# Side-chain swaps in a nanobody against a DUF4440 protein

The target is a DUF4440 domain-containing protein from Mammaliicoccus: MTFIKQQFYELEISHLNANNREDKDIILNLLDENFKEIGKSGKIIKKSDIENNSLHTFEYKISEFVTEKIQKGIVLVTYKLFNETDNVTTNRSTLWIRKNSEWKMRFHQGTII

The starting nanobody, numbered sequentially along its chain: EVQLLESGGGEVQPGGSLRLSCAASGFSILLNAMSWYRQAPGKQREWVSEITIFGSTYYAESVKGRFTISRDNAKNTLYLQMSSLRAEDTAVYYCAKVLADDDNDPEVHWGQGTLVTVKP

Folding the sequences together gives this model.
Amino acid sequence: MTFIKQQFYELEISHLNANNREDKDIILNLLDENFKEIGKSGKIIKKSDIENNSLHTFEYKISEFVTEKIQKGIVLVTYKLFNETDNVTTNRSTLWIRKNSEWKMRFHQGTII
Amino acid sequence: EVQLLESGGGEVQPGGSLRLSCAASGFSILLNAMSWYRQAPGKQREWVSEITIFGSTYYAESVKGRFTISRDNAKNTLYLQMSSLRAEDTAVYYCAKVLADDDNDPEVHWGQGTLVTVKP
């Protein structure tokens, strides 16, 4: 695994695992202030929705993990996620932006396949 | 304003031990891969060790088995425990935060460094 692929893989895993309890501060620290997610149901989720709602855990497997530098400070990540808890598979996309020497999640979308 | 502030350097006899610290501010070390580098007088700066976001650790062959990288996320502090020190370990040691946009262009944010001198 290349350095950049490993770095973003660990960031994506940190985001997914922050849904495991006691990690809410971690997930909010990963999110850009203008973060937006489009969930697999089509529901739009903003950072404030994460701040005000409970998180829940799930088991998953990731495959087909790809990173693409769009430009300096902007990286697109795509992967396939199998949710072992509900047996649903989604294709995921994440836009990472660099702010103040940190990577922040700007956008995330999951699509059922 | 990312800051990295190394401490714990000093003089030590061969075979001795030192623990280096790197206090980080302006970002969370939990969500960043962190590294130690060193630069001996007249030499290029060289990689020593890395701890990934997940806590996996990696070491240069010259220090493997003698050095241990670790972190305390609550104190936002990175450590390097150095044991069985040798004269060739004499160097300025730098804490580093490494970011990469692609495979070929890593960005490295450096601390000021702390001097380690191993004397006979």

All structures and binding outcomes here are computer predictions, not measurements.

## CDR3 and the edge of CDR1

Q: What happens when the nanobody takes two swaps, glutamate 50 to arginine in CDR2 and alanine 100 to isoleucine in CDR3?

A: Computed binding goes up sharply, and this becomes the working design. Ala100 rested on the target's Ile4 alone. Ile100 also reaches target Phe3 and Gln7, and its backbone hydrogen-bonds to target Gln7 and Trp103. Arg50 makes no lasting contact, so fuller hydrophobic packing against the target's N-terminal helix is the likelier cause, though the swaps are not separated here.

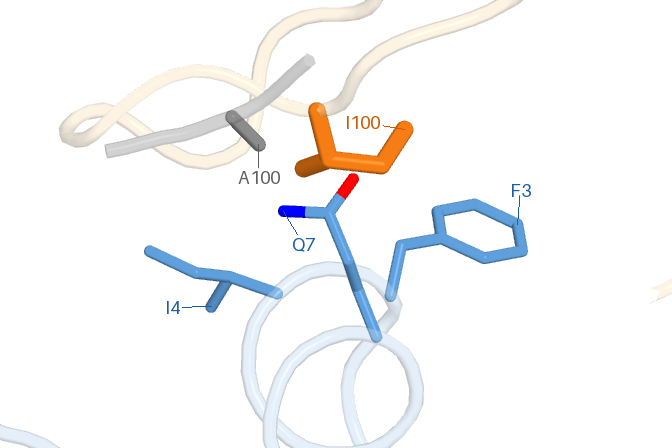
Alanine 100 to isoleucine, with the old side chain in gray, the new one in orange, and target Phe3, Ile4 and Gln7 in blue. The close-ups each come from a single predicted structure, whose polar contacts are dashed; only those that persist from model to model count as bonds in the text.

Q: What about serine 28 to threonine in CDR1, with aspartate 101 to glutamate in CDR3?

A: Computed binding holds about level, and the working design stands. Thr28 makes a backbone hydrogen bond to target Glu102, and the longer Glu101 forms salt bridges with target Lys69 and Arg98. However, the binder's Asp102 loses contacts in the same patch, so the neighboring acids may simply be trading places.

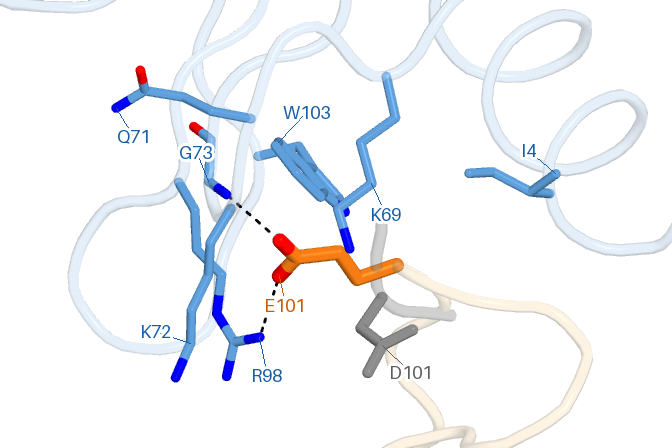
Aspartate 101 to glutamate, with target Lys69, Lys72, Gly73, Arg98 and Trp103.

Q: How does serine 28 to leucine fare alone?

A: It is expected to make little difference and is not kept. Leu28 lies against target Asn29, which serine only brushed, but the binder's Phe27 leaves target Glu102. Gains and losses seem to cancel.

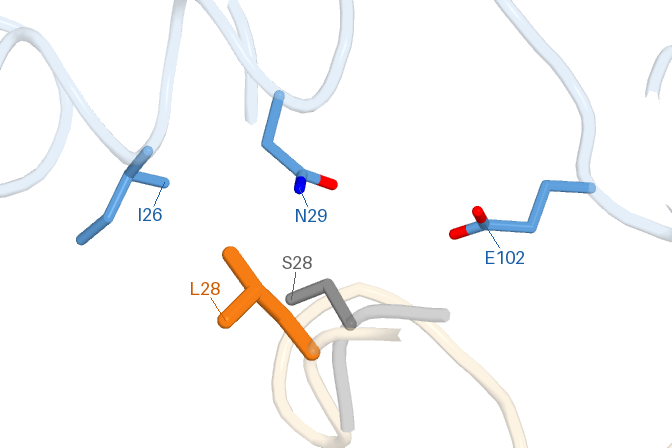
Serine 28 to leucine, with target Ile26, Asn29 and Glu102.

Q: What follows from changing isoleucine 100 to valine in CDR3?

A: The swap is predicted to destabilize the complex greatly, so Ile100 stays. Valine, one carbon smaller, still meets target Phe3 and Ile4 but loses the packing against Gln7 and the backbone hydrogen bond to Trp103. Isoleucine's extra reach probably helps seat the loop as well as cover the helix.

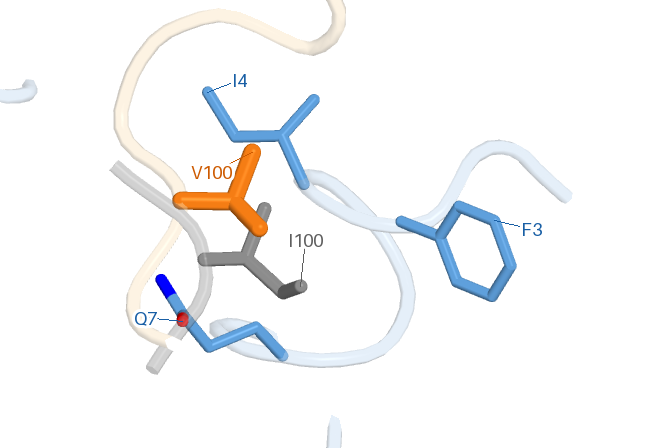
Isoleucine 100 to valine, with target Phe3, Ile4 and Gln7.

Q: How does a design do with serine 28 to arginine in CDR1 and asparagine 104 to leucine in CDR3?

A: Computed binding goes down steeply, and both swaps are dropped. The nanobody can no longer be placed reliably, so its new contacts are unknown. Asn104 hydrogen-bonded to the backbone of target Phe3 and Ile4, which a leucine side chain cannot do, but Arg28 may share the blame.

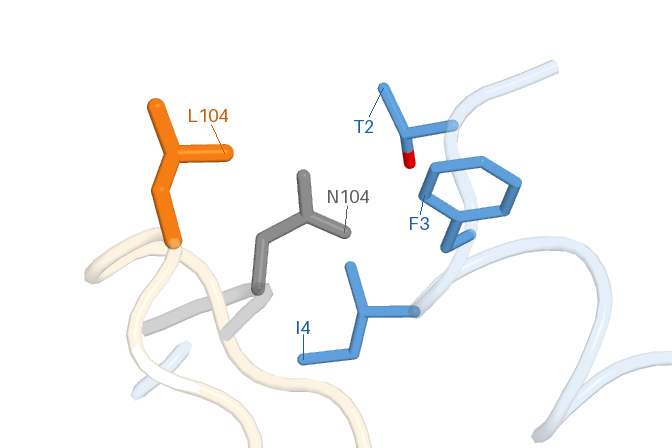
Asparagine 104 to leucine, laid onto the earlier design's pose beside target Thr2, Phe3 and Ile4.

## CDR2 at the target's Glu10, and CDR3 at its basic patch

Q: What if CDR2 takes both threonine 52 to leucine and isoleucine 53 to leucine?

A: The pair is expected to hurt and is set aside. Leu52 gains contact with target Gln6 and Glu10, while Leu53 keeps the backbone hydrogen bond to Glu10 but loses isoleucine's packing against Glu10 and Leu11. The nanobody shifts, and its Ile100 side chain comes off target Gln7. Both original residues branch close to the backbone, a shape that may suit this helix better.

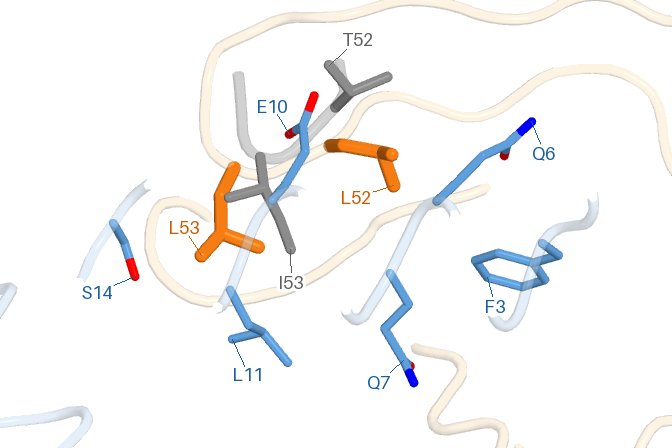
Threonine 52 to leucine and isoleucine 53 to leucine, with target Gln6, Gln7, Glu10 and Leu11.

Q: What does leucine 99 to arginine do in CDR3?

A: It is predicted to destabilize the complex severely, so Leu99 remains. Leucine lay against target Arg98, Glu102 and Trp103, whereas the arginine design finds no dependable placement. A long, positive side chain may be hard to accommodate beside the target's own Arg98.

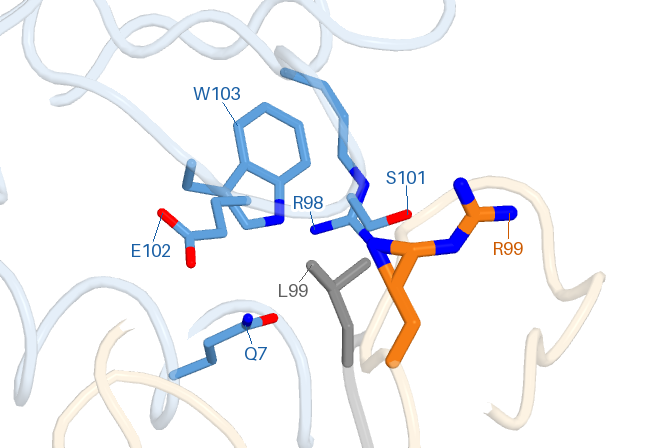
Leucine 99 to arginine, with target Arg98, Ser101, Glu102 and Trp103.

Q: And phenylalanine 27 to tyrosine in CDR1, with isoleucine 53 to threonine in CDR2?

A: Computed binding goes down, and neither is kept. Tyr27 meets target Glu102 just as phenylalanine did. The smaller, polar Thr53 gives up the packing against target Glu10 and Leu11, along with the backbone hydrogen bond. This points to position 53, although it is not tested alone.

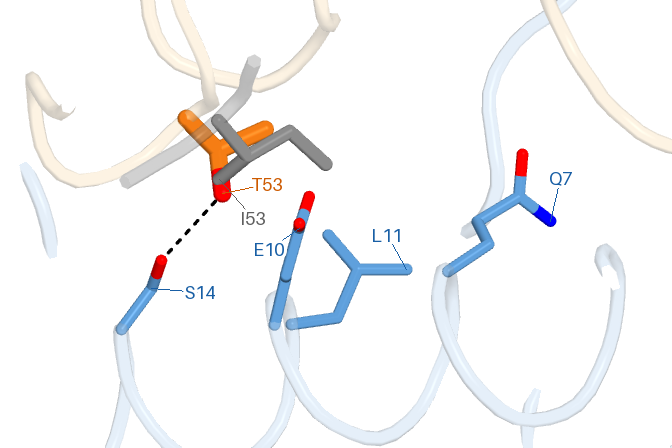
Isoleucine 53 to threonine, with target Gln7, Glu10, Leu11 and Ser14.

Q: What comes of aspartate 102 to tryptophan in CDR3?

A: It is expected to hurt badly, and Asp102 stays. The aspartate formed a salt bridge with target Lys69 and a hydrogen bond to the backbone of target Gly73. With tryptophan, no trustworthy arrangement emerges. Lost charge, added bulk or both could be responsible.

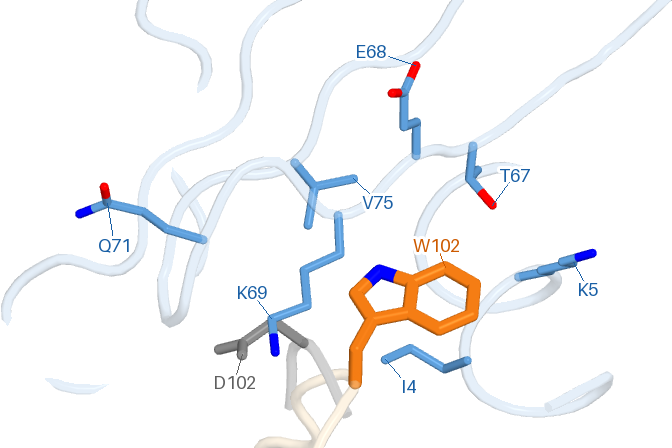
Aspartate 102 to tryptophan, with target Ile4, Lys5, Lys69 and Gln71.

## Along the target's N-terminal helix

Q: How does CDR1 respond to leucine 30 to isoleucine together with alanine 33 to isoleucine?

A: The pair is predicted to stabilize the complex, and both enter the working design. Ile30 touches target Ile26 as leucine did, while Ile33 reaches target Gln7, where alanine made no stable contact. The binder's Thr52 and Phe54 also gain hydrogen bonds to target Glu10. Filling space at position 33 is a plausible explanation, though Ile30 may contribute.

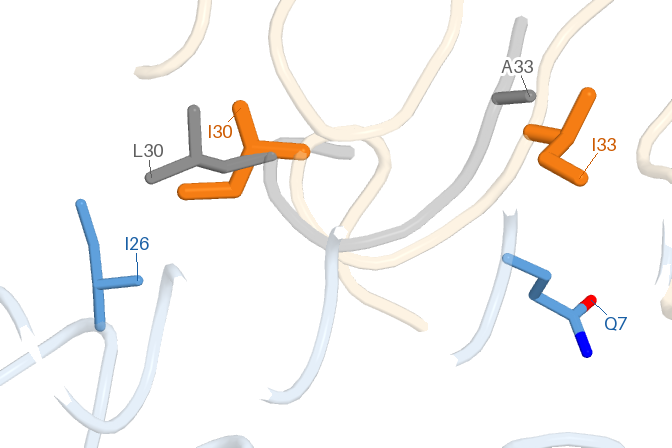
Leucine 30 to isoleucine and alanine 33 to isoleucine, with target Gln7 and Ile26.

Q: What is the effect of aspartate 103 to leucine in CDR3?

A: Computed binding is essentially unchanged, so Asp103 is retained. Leucine still rests on target Ile4 but cannot make aspartate's hydrogen bonds to the backbone of Phe3 and Ile4. New contacts from the binder's Ile33 and Arg50 to target Phe3 may compensate.

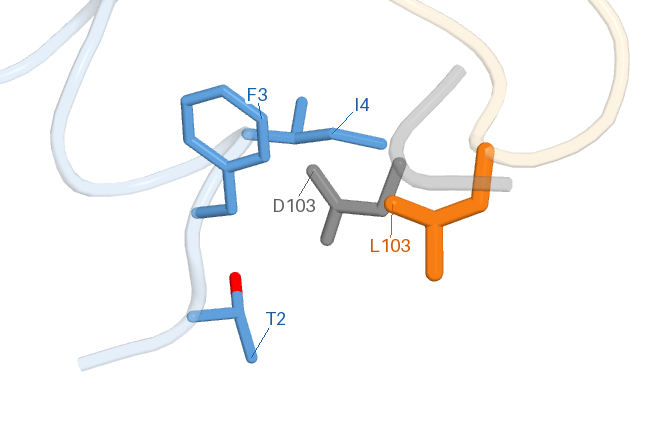
Aspartate 103 to leucine, with target Thr2, Phe3 and Ile4.

## Around the target's Trp103, Glu10 and Gln7

Q: What happens with aspartate 101 to leucine in CDR3?

A: Computed binding goes up, and Leu101 joins the working design. Aspartate's salt bridges with target Lys69 and Arg98 disappear, and leucine settles against target Lys72, Arg98 and Trp103. The binder's Asp105 meanwhile gains a salt bridge with target Lys72. Lysine and arginine have long hydrocarbon stems, so a nonpolar residue may suit this spot while nearby acids pair with the charges.

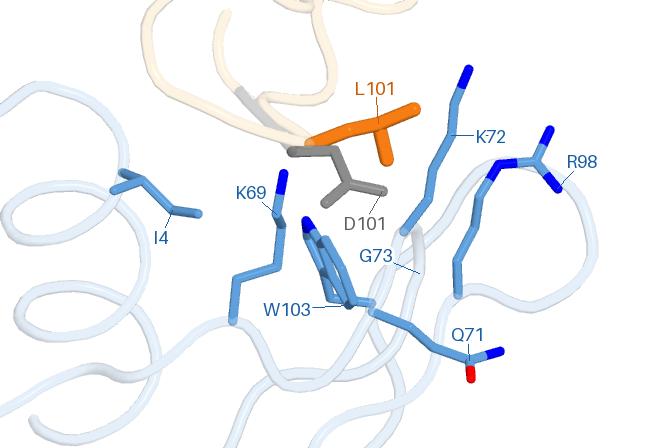
Aspartate 101 to leucine, with target Lys69, Lys72, Arg98 and Trp103.

Q: How about phenylalanine 54 to glycine in CDR2?

A: This is expected to help, and it is carried forward. The ring's contacts with target Tyr9, Glu10 and Ile13 vanish, while the backbone hydrogen bond to Glu10 survives and the binder's Ser28 gains one to target Asn29. The contacts do not readily explain the gain. Glycine may let the loop turn with less strain.

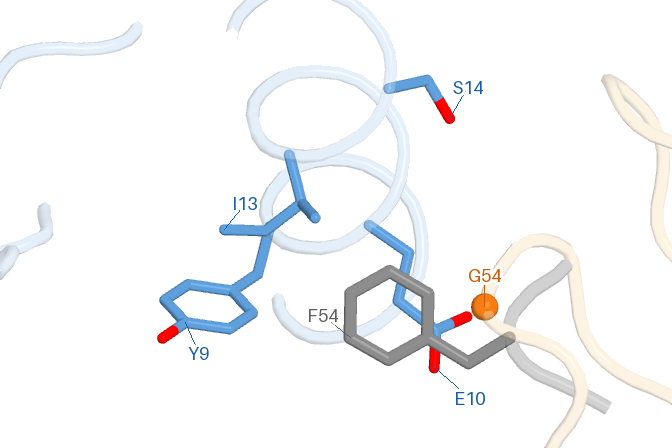
Phenylalanine 54 to glycine, with target Tyr9, Glu10, Ile13 and Ser14.

Q: What does isoleucine 33 to serine do in CDR1?

A: It is predicted to destabilize the complex, so Ile33 stays. The small, polar serine loses the contact with target Gln7 and finds no replacement. This supports the idea that bulk at position 33 is useful.

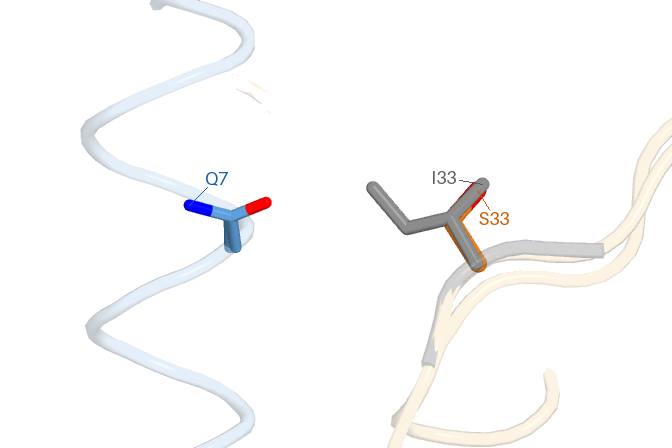
Isoleucine 33 to serine, with target Gln7.

## The target's Ser101 loop and the interface rim

Q: How does a design fare with lysine 97 to aspartate and aspartate 103 to isoleucine, both in CDR3?

A: Computed binding goes down, and the working design is unchanged. Asp97 loses lysine's hydrogen bond to the backbone of target Ser101. Ile103 only grazes target Ile4, where aspartate bonded to the start of the helix. Since leucine was tolerated at 103, the charge reversal at 97 is suspect, but either swap could matter.

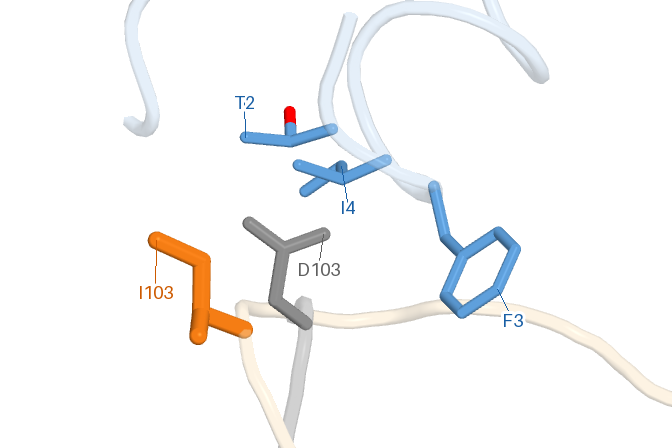
Aspartate 103 to isoleucine, with target Thr2, Phe3 and Ile4.

Q: What if CDR3 takes leucine 99 to isoleucine and leucine 101 to methionine?

A: Together they are expected to hurt, and both leucines remain. Ile99 loses contact with target Arg98, and Met101 with target Trp103. All these side chains are hydrophobic, so shape appears to be what counts in this comparison.

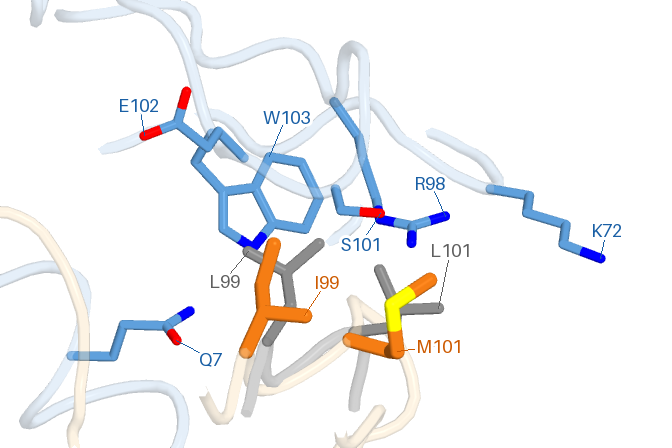
Leucine 99 to isoleucine and leucine 101 to methionine, with target Arg98, Ser101, Glu102 and Trp103.

Q: What about serine 56 to arginine in CDR2?

A: The predicted stability of the complex hardly moves, and the swap is left out. Serine only skimmed target Glu10, and arginine does little more at Gln6 and Glu10. An opposite charge is nearby, but no salt bridge forms.

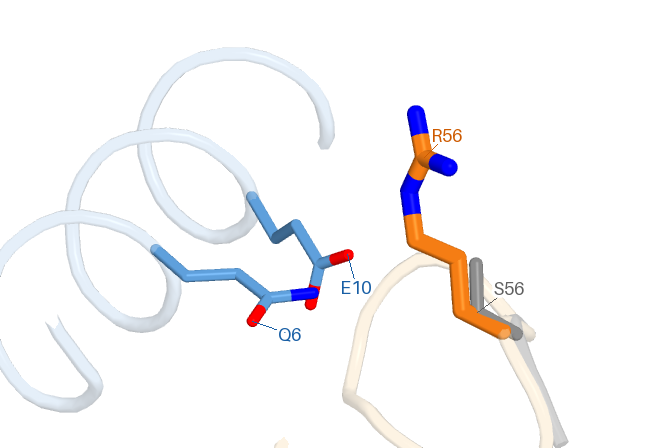
Serine 56 to arginine, with target Gln6 and Glu10.

Q: What results from serine 28 to leucine in CDR1, with leucine 99 to glutamine in CDR3?

A: Computed binding stays about the same, and neither is adopted. Leu28 trades a hydrogen bond to target Asn29 for packing against Ile26 and Asn29. Gln99 still touches target Glu102 and hydrogen-bonds to target Arg98 and the Trp103 backbone. Those bonds may make up for the packing that Leu99 supplied.

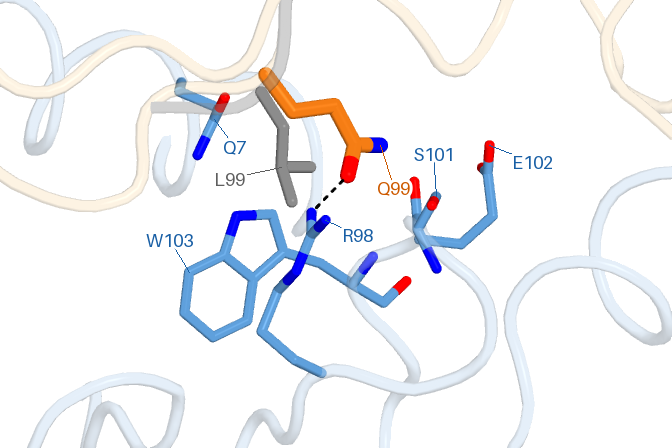
Leucine 99 to glutamine, with target Arg98, Ser101, Glu102 and Trp103.

## What this target wants from a binder

The best design overall carries Ile30, Ile33, Arg50, Gly54, Ile100 and Leu101, and its computed binding is far above that of the start.

Its sequence: EVQLLESGGGEVQPGGSLRLSCAASGFSIILNIMSWYRQAPGKQREWVSRITIGGSTYYAESVKGRFTISRDNAKNTLYLQMSSLRAEDTAVYYCAKVLILDDNDPEVHWGQGTLVTVKP

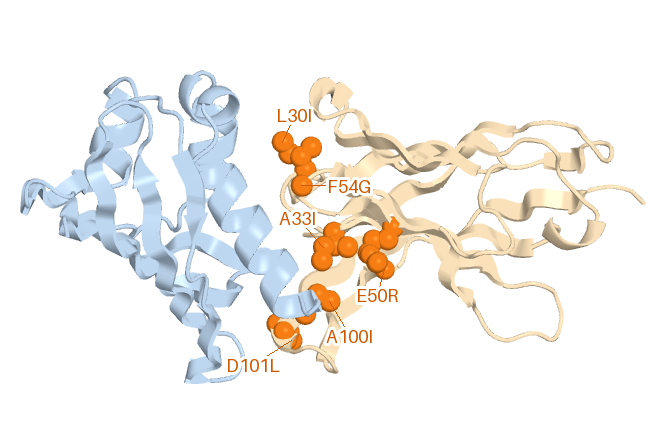
The whole final complex, with the target in pale blue, the binder in pale orange and the side chains that differ from the start as orange spheres.

The predictions favor a closely fitted hydrophobic stretch in CDR3, with Ile100 against target Phe3, Ile4 and Gln7, and Leu99 and Leu101 against target Arg98 and Trp103. Neutral glutamine also appears tolerable at 99. Around this stretch, the binder's Asp102, Asp105 and Glu107 pair with target Lys69, Lys72 and Arg98, respectively.

In the other loops, the predictions favor Ile33 reaching target Gln7, Ile53 lying on target Glu10 and Leu11, and glycine over phenylalanine at 54. Binder positions 28 and 56 show no gain from the swaps tried, and the separate value of Ile30 and Arg50 is unknown.

The predictions argue most strongly against valine at 100, arginine at 99 and tryptophan at 102, and also against serine at 33. Paired swaps suggest, with less certainty, keeping Lys97 and Asn104, whose side chains can hydrogen-bond to the target's backbone.